# Mutating a nanobody against an HhH-GPD domain-containing protein

The target was an HhH-GPD domain-containing protein: MLHWFSVDHNDFTKMAAKYGPKLRSALLALPGVGEETADSLLVYVFDQPAFIADKYARNLFSFLGYRRIDTYAKLKRRIKLPANFDDRDAQEFHGLIDEFGKQCKTREQFQKSFLASFSLKNSD

The starting nanobody, numbered sequentially along its chain, was: DVQLQESGGGLVQAGGSLRLSCAASGSPIGGIAAGWWRQAPGKEREFVARILLGPSTNLADSVKGRFTISIDSAENTLALQMNRLKPEDTAVYYCFASLFGDYWGQGTQVTVSS

Co-folded model of the target and the binder:
């Protein structure tokens, strides 16, 4: 992992251009790179928008009333970033979820938070 | 379903101000993302302003310092305050929300005369 962050930024730009829309699949093919790591690399290293469905995100969306989202893949399929998000938007979204998750770890804390009013009202 | 309804558009002289509102029904407006896009005649729809998870706001460079975006959670409305309007701001303005998918309002016309 540290080796990846020591590579010249120009090399990352060349890799992204080489793979184009297949960059995520290429990252997933690397040893030791799972879905969360691949999406994090897309957002923070390759400057591409992606939703990072990490544990903080799964906890938040569970508090909001989403069901059947107990794995990375299940949440990733349910939540789509707006089509107009760029990489900065994706980074900010991930950071906001992380900050919320650090402050809100229980349902009681969630109910006191500003996000409680945005909970799903229909369990369809 | 989520429904978004814009209001507040109209004709205004250059240098003037308008305040757009977007009322949401069927879901809270401010959950993941809510914002405004605009489309001028003969042009593609372009980003104007957005709120992420409540406190975080982003504005297009062309409107920074002139436009302000906000959410009123009690009224479940999204607002765009537009000051120092220019003829280049003439467009149909669309309310946008992203919760379980992308939702768009019908649009409200803003016309800025010279």
């Amino acid at each position: 992992m540290l080796h990846w962050f020591s590579v010249d930024h120009n090399d990352f730009t060349k890799m992204a251009a080489k793979y184009g829309p297949k960059l995520r699949s290429a990252l997933l093919a690397l040893p030791g790179v799972g879905e969360e790591t691949a999406d994090s690399l897309l957002v923070y290293v390759f400057d591409q928008p992606a939703f990072i469905a990490d544990k903080y995100a799964r906890n938040l969306f569970s508090f909001l009333g989403y069901r059947r989202i107990d794995t990375y893949a299940k949440l990733k399929r349910r939540i789509k970033l707006p089509a107009n998000f760029d990489d900065r938007d994706a980074q900010e979204f991930h950071g906001l979820i992380d900050e919320f998750g650090k402050q809100c770890k229980t349902r009681e804390q969630f109910q006191k938070s500003f996000l409680a009013s945005f909970s799903l009202k229909n369990s369809d | 379903d989520v429904q978004l309804q814009e209001s507040g558009g109209g004709l205004v002289q250059a240098g003037g101000s308008l305040r757009l509102s977007c009322a949401a029904s069927g879901s809270p407006i401010g959950g993941i993302a809510a914002g405004w896009w605009r489309q001028a005649p003969g042009k593609e729809r372009e980003f104007v302003a957005r709120i992420l998870l409540g406190p975080s706001t982003n504005l297009a460079d062309s409107v920074k310092g002139r436009f302000t975006i906000s959410i009123d959670s009690a009224e479940n409305t999204l607002a765009l305050q537009m000051n120092r309007l220019k003829p280049e701001d003439t467009a149909v303005y669309y309310c946008f929300a992203s919760l379980f998918g992308d939702y768009w309002g019908q649009g409200t016309q803003v016309t800025v005369s010279s």

All structures and binding outcomes here are computer predictions, not measurements.

## The CDR loops

The first variant made two CDR3 mutations, S98Y and D102N, adding an aromatic ring and removing a negative charge. Neither original residue had known contacts, because the starting design could not be placed reliably on the target. The pair was predicted to be tolerated, with essentially no change in rank. The placement stayed uncertain, and the starting design remained the baseline.

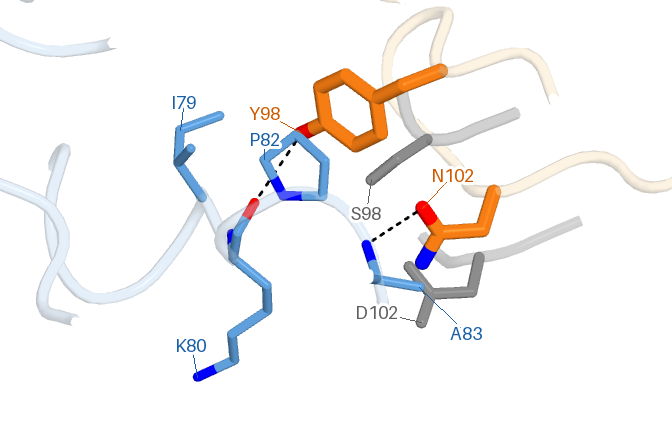
S98Y and D102N near target I79, K80, P82 and A83, with old side chains in gray, new ones in orange and target residues in blue. Only one of the repeated predictions is pictured each time, with dashes for its possible hydrogen bonds; a bond that most other predictions lack is treated as absent in the text.

G31R in CDR1 and L52E in CDR2 put charges at two uncharged positions whose partners were likewise unknown. This variant ranked worse and was dropped. It had no dependable binding mode from which to read a cause.

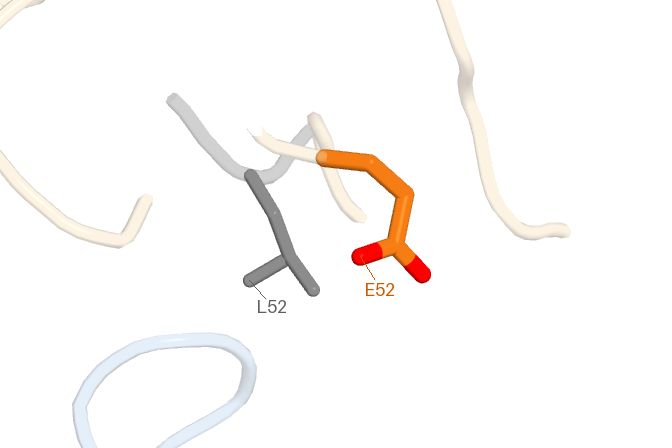
L52E in superimposed models, with no target residue near enough to draw.

R50K and L52F, both in CDR2, kept a positive charge at one position and exchanged a branched side chain for a ring at the other. The variant was predicted to bind worse, and its position on the target was still unresolved.

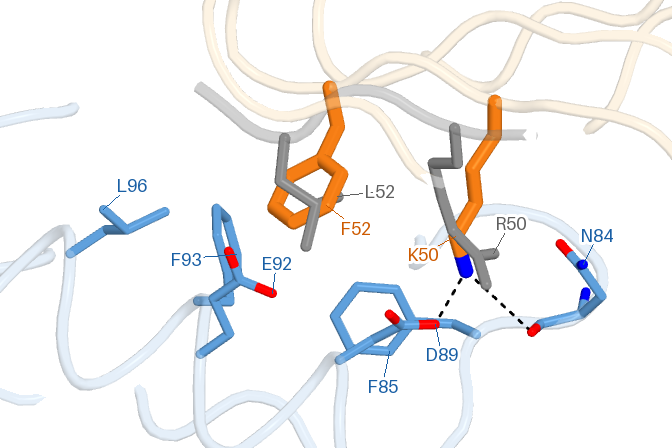
R50K and L52F with target N84, F85, D89, E92, F93 and L96.

Next, I32M made a CDR1 side chain more flexible, while R50I replaced the CDR2 arginine with a hydrophobic residue. Together they were predicted to be damaging, although no trustworthy contacts showed why.

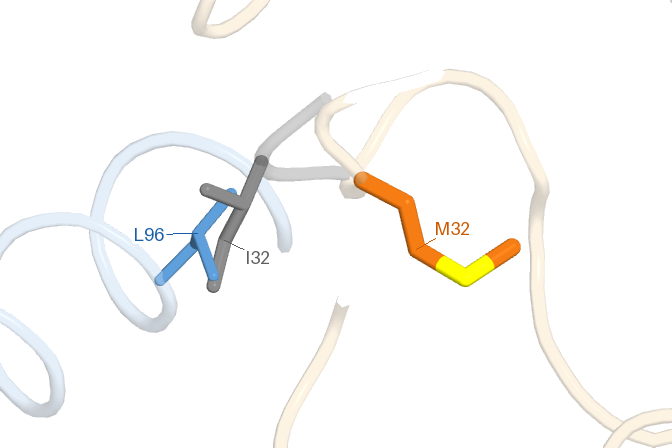
I32M and target L96 in superimposed models.

G30D added an acid to CDR1, and S56G removed a small polar side chain from CDR2. A weaker binder was expected. This variant also failed to settle on a site, leaving the baseline unchanged.

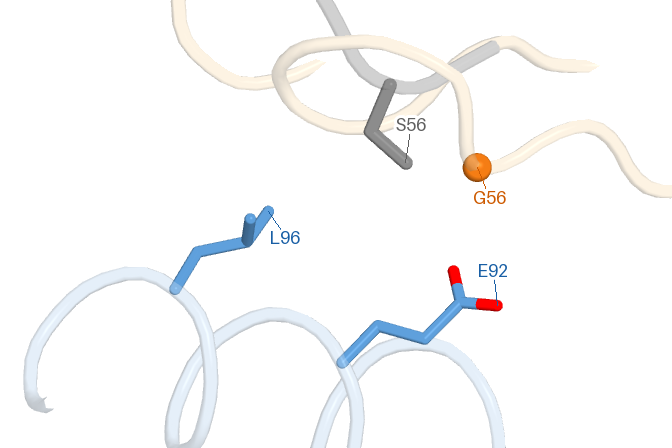
S56G beside target E92 and L96.

The same serine was then changed to lysine, S56K, alongside F96E, which replaced an aromatic residue at the base of CDR3 with an acid. This variant ranked better and became the baseline. It had a well-defined binding mode, in which K56 lay against target E92 and L96 and formed a salt bridge with E92. Binder E96 only grazed target P82 and A83. Lysine plausibly suited its site by offering both a positive tip and a hydrocarbon stem, but the two mutations were not tested separately.

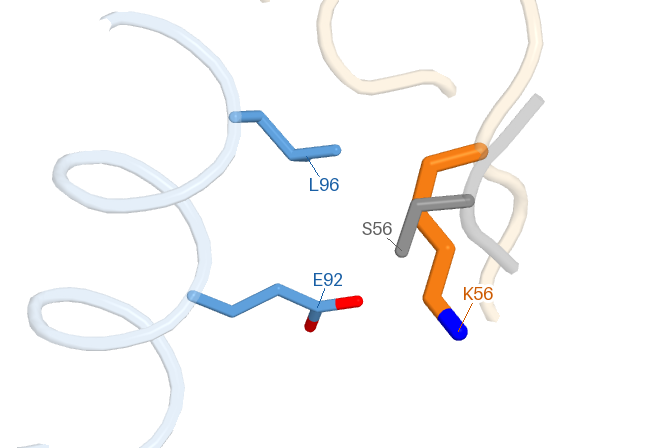
S56K beside target E92 and L96.

## Loop contacts with the target's hydrophobic residues

In the new baseline, P28 in CDR1 rested on target F118, S119 and L120, and L99 in CDR3 met target F61. P28F and L99F put aromatic rings at both positions. The variant was predicted to bind worse, and the defined binding mode disappeared. Either ring may have been too bulky for its site.

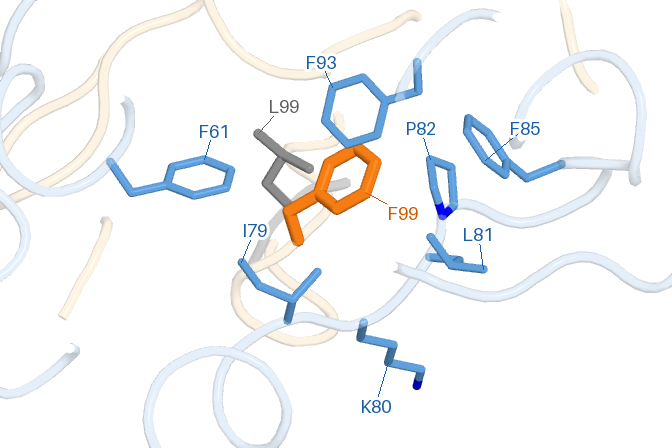
L99F among target F61, I79, P82, F85 and F93.

P28A shrank that same proline. It came with R50Q, which neutralized an arginine that hydrogen-bonded to target N84 and leaned on F85. The pair ranked far worse, with no reliable placement. Proline's rigid shape or arginine's long reach may have helped to seat the loops.

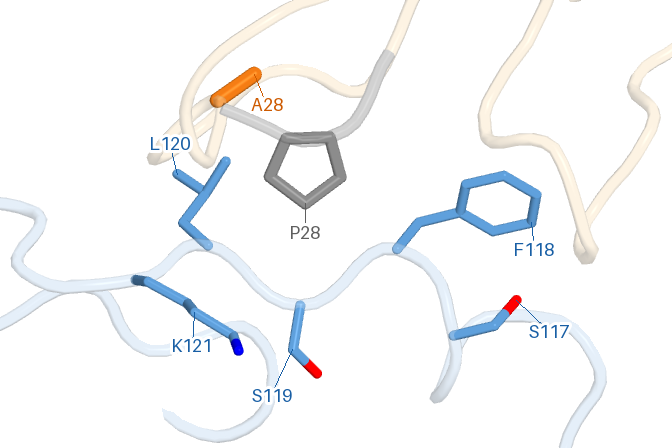
P28A with target F118, S119 and L120, the variant overlaid on the baseline's pose.

I29G and E96A trimmed two binder residues with only glancing contacts, I29 with target F118 and E96 with target P82 and A83. The predicted damage was large, and the model could no longer position the nanobody with confidence. Such light contacts did not explain the loss, which may instead have reflected altered loop conformations.

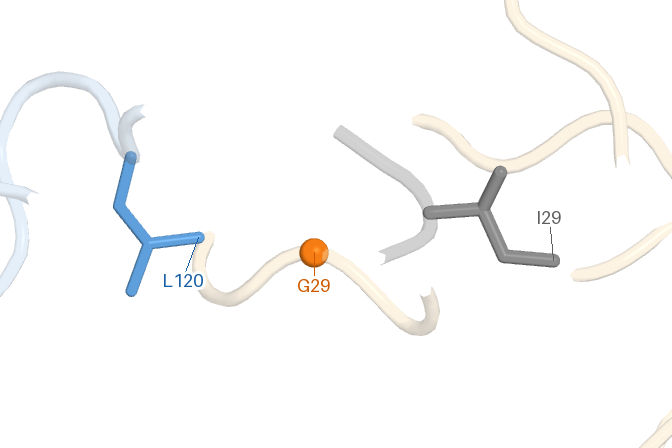
I29G near target L120, the variant overlaid on the baseline's pose.

P28F was tried again, now with L52M. The proline bordered target F118, S119 and L120, while L52 sat against a hydrophobic patch of target F85, F93 and L96. This variant was expected to be a much weaker binder and had no settled orientation. Every variant that replaced P28 had lost ground, suggesting a useful role for proline, though a second mutation was always present.

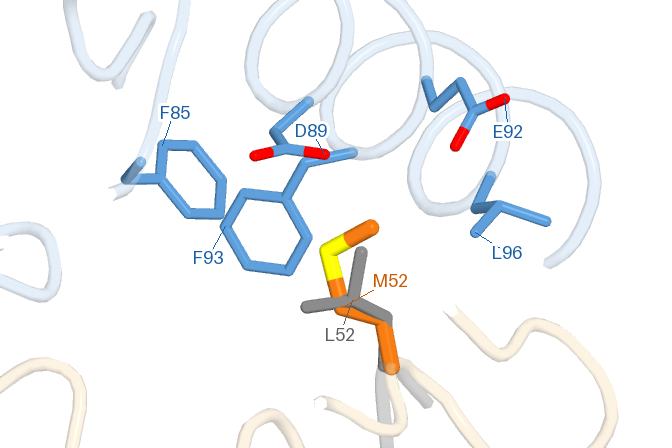
L52M with target F85, D89, E92, F93 and L96.

G31S in CDR1 and G101P in CDR3 replaced glycines that just brushed target F118 and K80, respectively. The variant ranked far worse and lacked a credible docked structure. Glycine permits backbone angles that other residues disfavor, so one of the loops may have been strained.

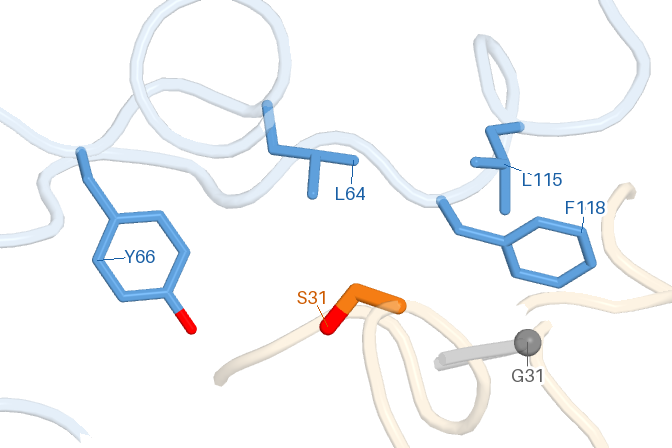
G31S near target L64, Y66, L115 and F118, the variant overlaid on the baseline's pose.

L52F enlarged the leucine facing target F85, F93 and L96, and L99V shortened the one facing target F61. Binding was predicted to be worse, and the placement became uncertain. Both side chains were still hydrophobic, so shape probably mattered at one site or both.

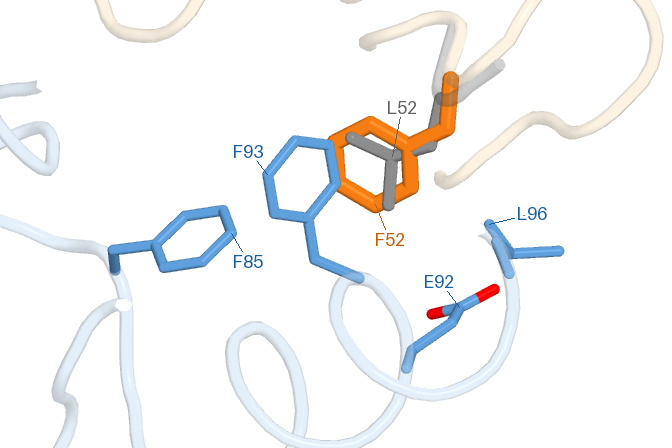
L52F with target F85, E92, F93 and L96.

G54V added bulk to a CDR2 glycine at the edge of target F114, while S98G removed a side chain that rested on target P82. These mutations were predicted to be strongly damaging, and no clear binding mode survived. Stiffening CDR2 or loosening CDR3 could have been responsible.

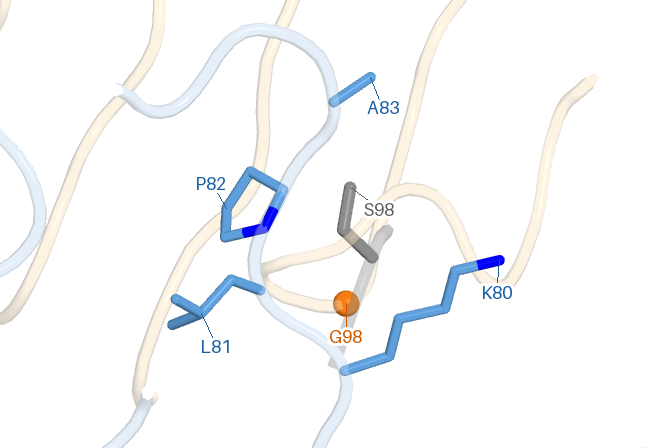
S98G with target K80, L81, P82 and A83, the variant overlaid on the baseline's pose.

## The surface from target P82 to L96

A33L enlarged a CDR1 alanine that touched target P82. Its companion, K56Y, replaced the lysine that contacted target L96 and paired with E92. The variant was predicted to bind far better, and both mutations entered the baseline.

L33 kept the contact with target P82 and reached F85 and F93, while Y56 lay on target L96 without the salt bridge. Elsewhere, binder R50 gained target P82, P28 lost target S119, and S73 lost target F118. Leucine probably filled hydrophobic space that alanine had left open, although tyrosine may have contributed too. The salt bridge at position 56 was evidently dispensable in this combination.

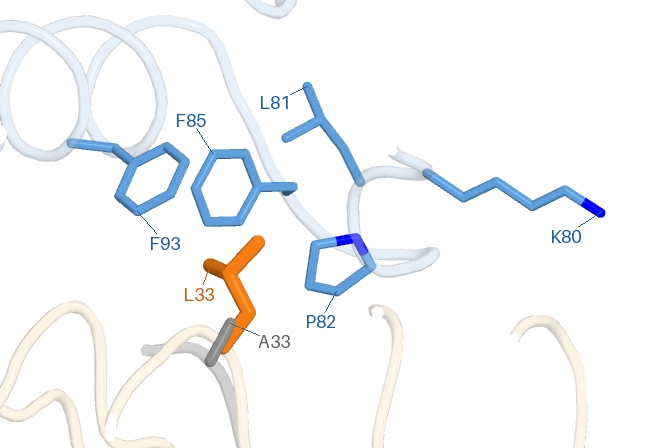
A33L with target K80, L81, P82, F85 and F93.

Binder L52 now touched target F85, E92 and L96, and S98 still met target P82. L52R and S98M lengthened both side chains and introduced a positive charge. The variant ranked far worse and was set aside. R52 formed salt bridges with target D89 and E92 and kept L96, but lost F85. M98 contacted target K80 instead of P82. The new ion pairs, which carry a cost in displaced water, apparently could not make up for the disturbed packing.

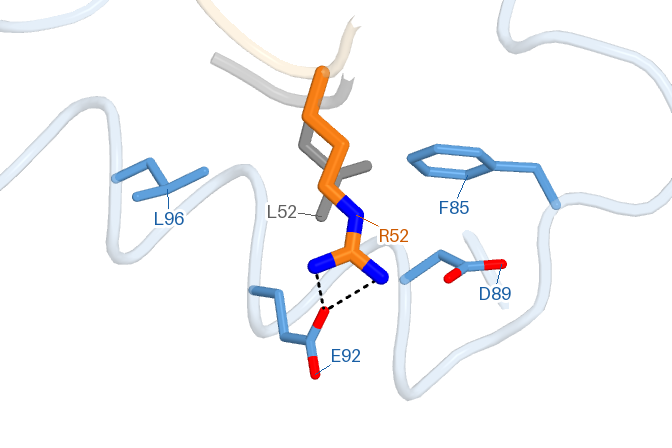
L52R with target F85, D89, E92 and L96.

L52E placed the opposite charge at the same site. It was paired with L99I, which moved the branch point of a side chain touching target F61 and I79. A weaker binder was predicted. E52 lost the leucine's packing and lay close to target D89, where like charges probably repelled. I99 kept both partners and added target Y66, and binder R50 gained a salt bridge with target D89, but these gains did not rescue the variant.

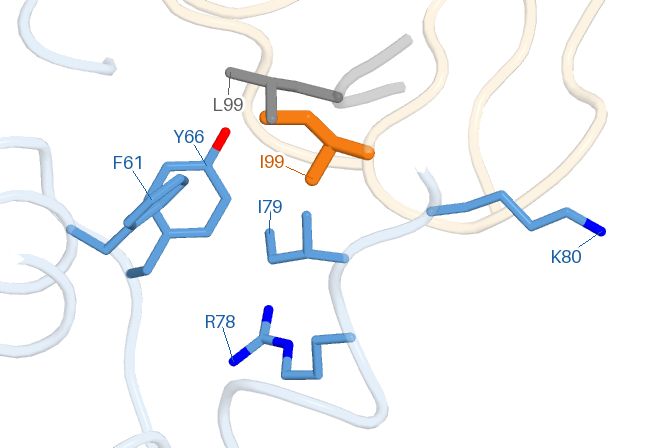
L99I with target F61, Y66, R78, I79 and K80.

## CDR1 and CDR2 along the target's helices

G26Q changed a CDR1 glycine that skimmed target K121, and L33N put a polar amide of similar size in place of the leucine against target P82, F85 and F93. The variant was predicted to bind far worse. Q26 found no consistent partner, while N33 retained P82 and F93 but lost F85. The loss came despite a salt bridge from binder R50 to target D89 and new contacts from S73 to target S117 and F118. It fitted a preference for a hydrophobic residue at position 33, though G26Q could have shared the blame.

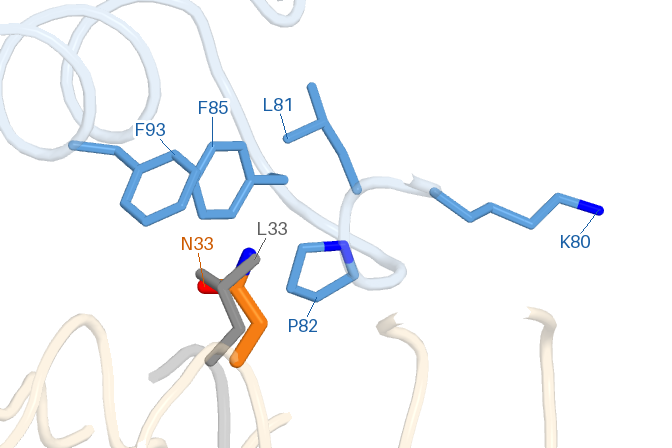
L33N with target K80, L81, P82, F85 and F93.

I32T made a smaller, more polar residue of a CDR1 isoleucine nestled against target L60, L64, F93 and L115. P55V replaced a CDR2 proline that rested on target F114. The pair was predicted to be advantageous and was carried forward.

The nanobody shifted on the target. T32 made no lasting contact, whereas V55 touched both L96 and F114. Binder L52 traded target F85, E92 and L96 for F93, L53 also reached F93, and R50 formed a salt bridge with target D89. Giving up the isoleucine's contacts may have let CDR2 settle more favorably, or valine may have driven the shift. Neither mutation could be credited alone.

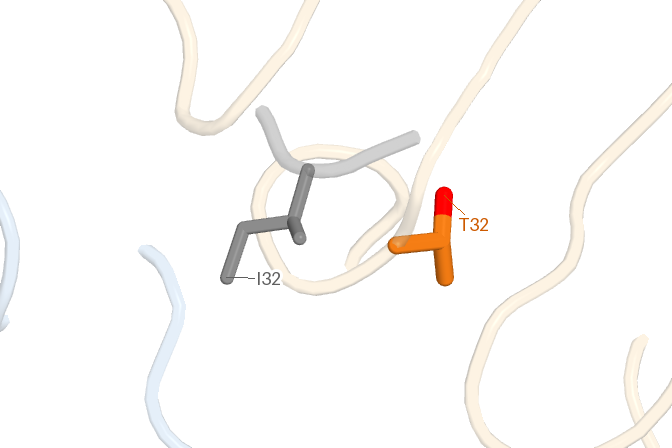
I32T in superimposed models, with no target residue near enough to draw.

## What the target favors

That last variant was the best overall. With I32T, A33L, P55V, S56Y and F96E, it ranked far better than the starting design and had a confidently modelled interface.

Its sequence was: DVQLQESGGGLVQAGGSLRLSCAASGSPIGGTLAGWWRQAPGKEREFVARILLGVYTNLADSVKGRFTISIDSAENTLALQMNRLKPEDTAVYYCEASLFGDYWGQGTQVTVSS

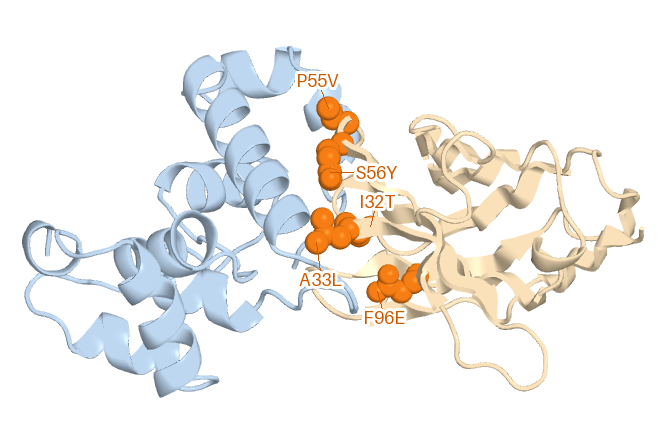
The final complex, with the target in pale blue, the binder in pale orange and side chains that differ from the start as orange spheres.

The predictions favored medium-sized aliphatic side chains against the target's central hydrophobic surface. Binder L33 covered target P82, F85 and F93, L52 and L53 met F93, and V55 bridged L96 and F114. In CDR3, L99 contacted target F61, I79 and F93 and made a backbone hydrogen bond with K80, while F100 spread across F61, Y66, L75, R78 and I79. Binder P28 held the edge at target F118 and L120, and framework W37 and F47 lay against target N84.

Polar contacts complemented this packing. Binder R50 paired with target D89 and hydrogen-bonded to the backbone of A83, while N58 and S73 hydrogen-bonded to target D89 and S117, respectively. Position 56 accommodated an uncharged tyrosine against target E92.

The predictions argued against either charge at binder position 52, a polar residue at 33, and replacing P28, R50 or the loop glycines tested. Because mutations always came in pairs, these cautions are inferences. Overall, the model favored well-fitted hydrophobic packing, and extra salt bridges did not compensate in variants that disturbed it.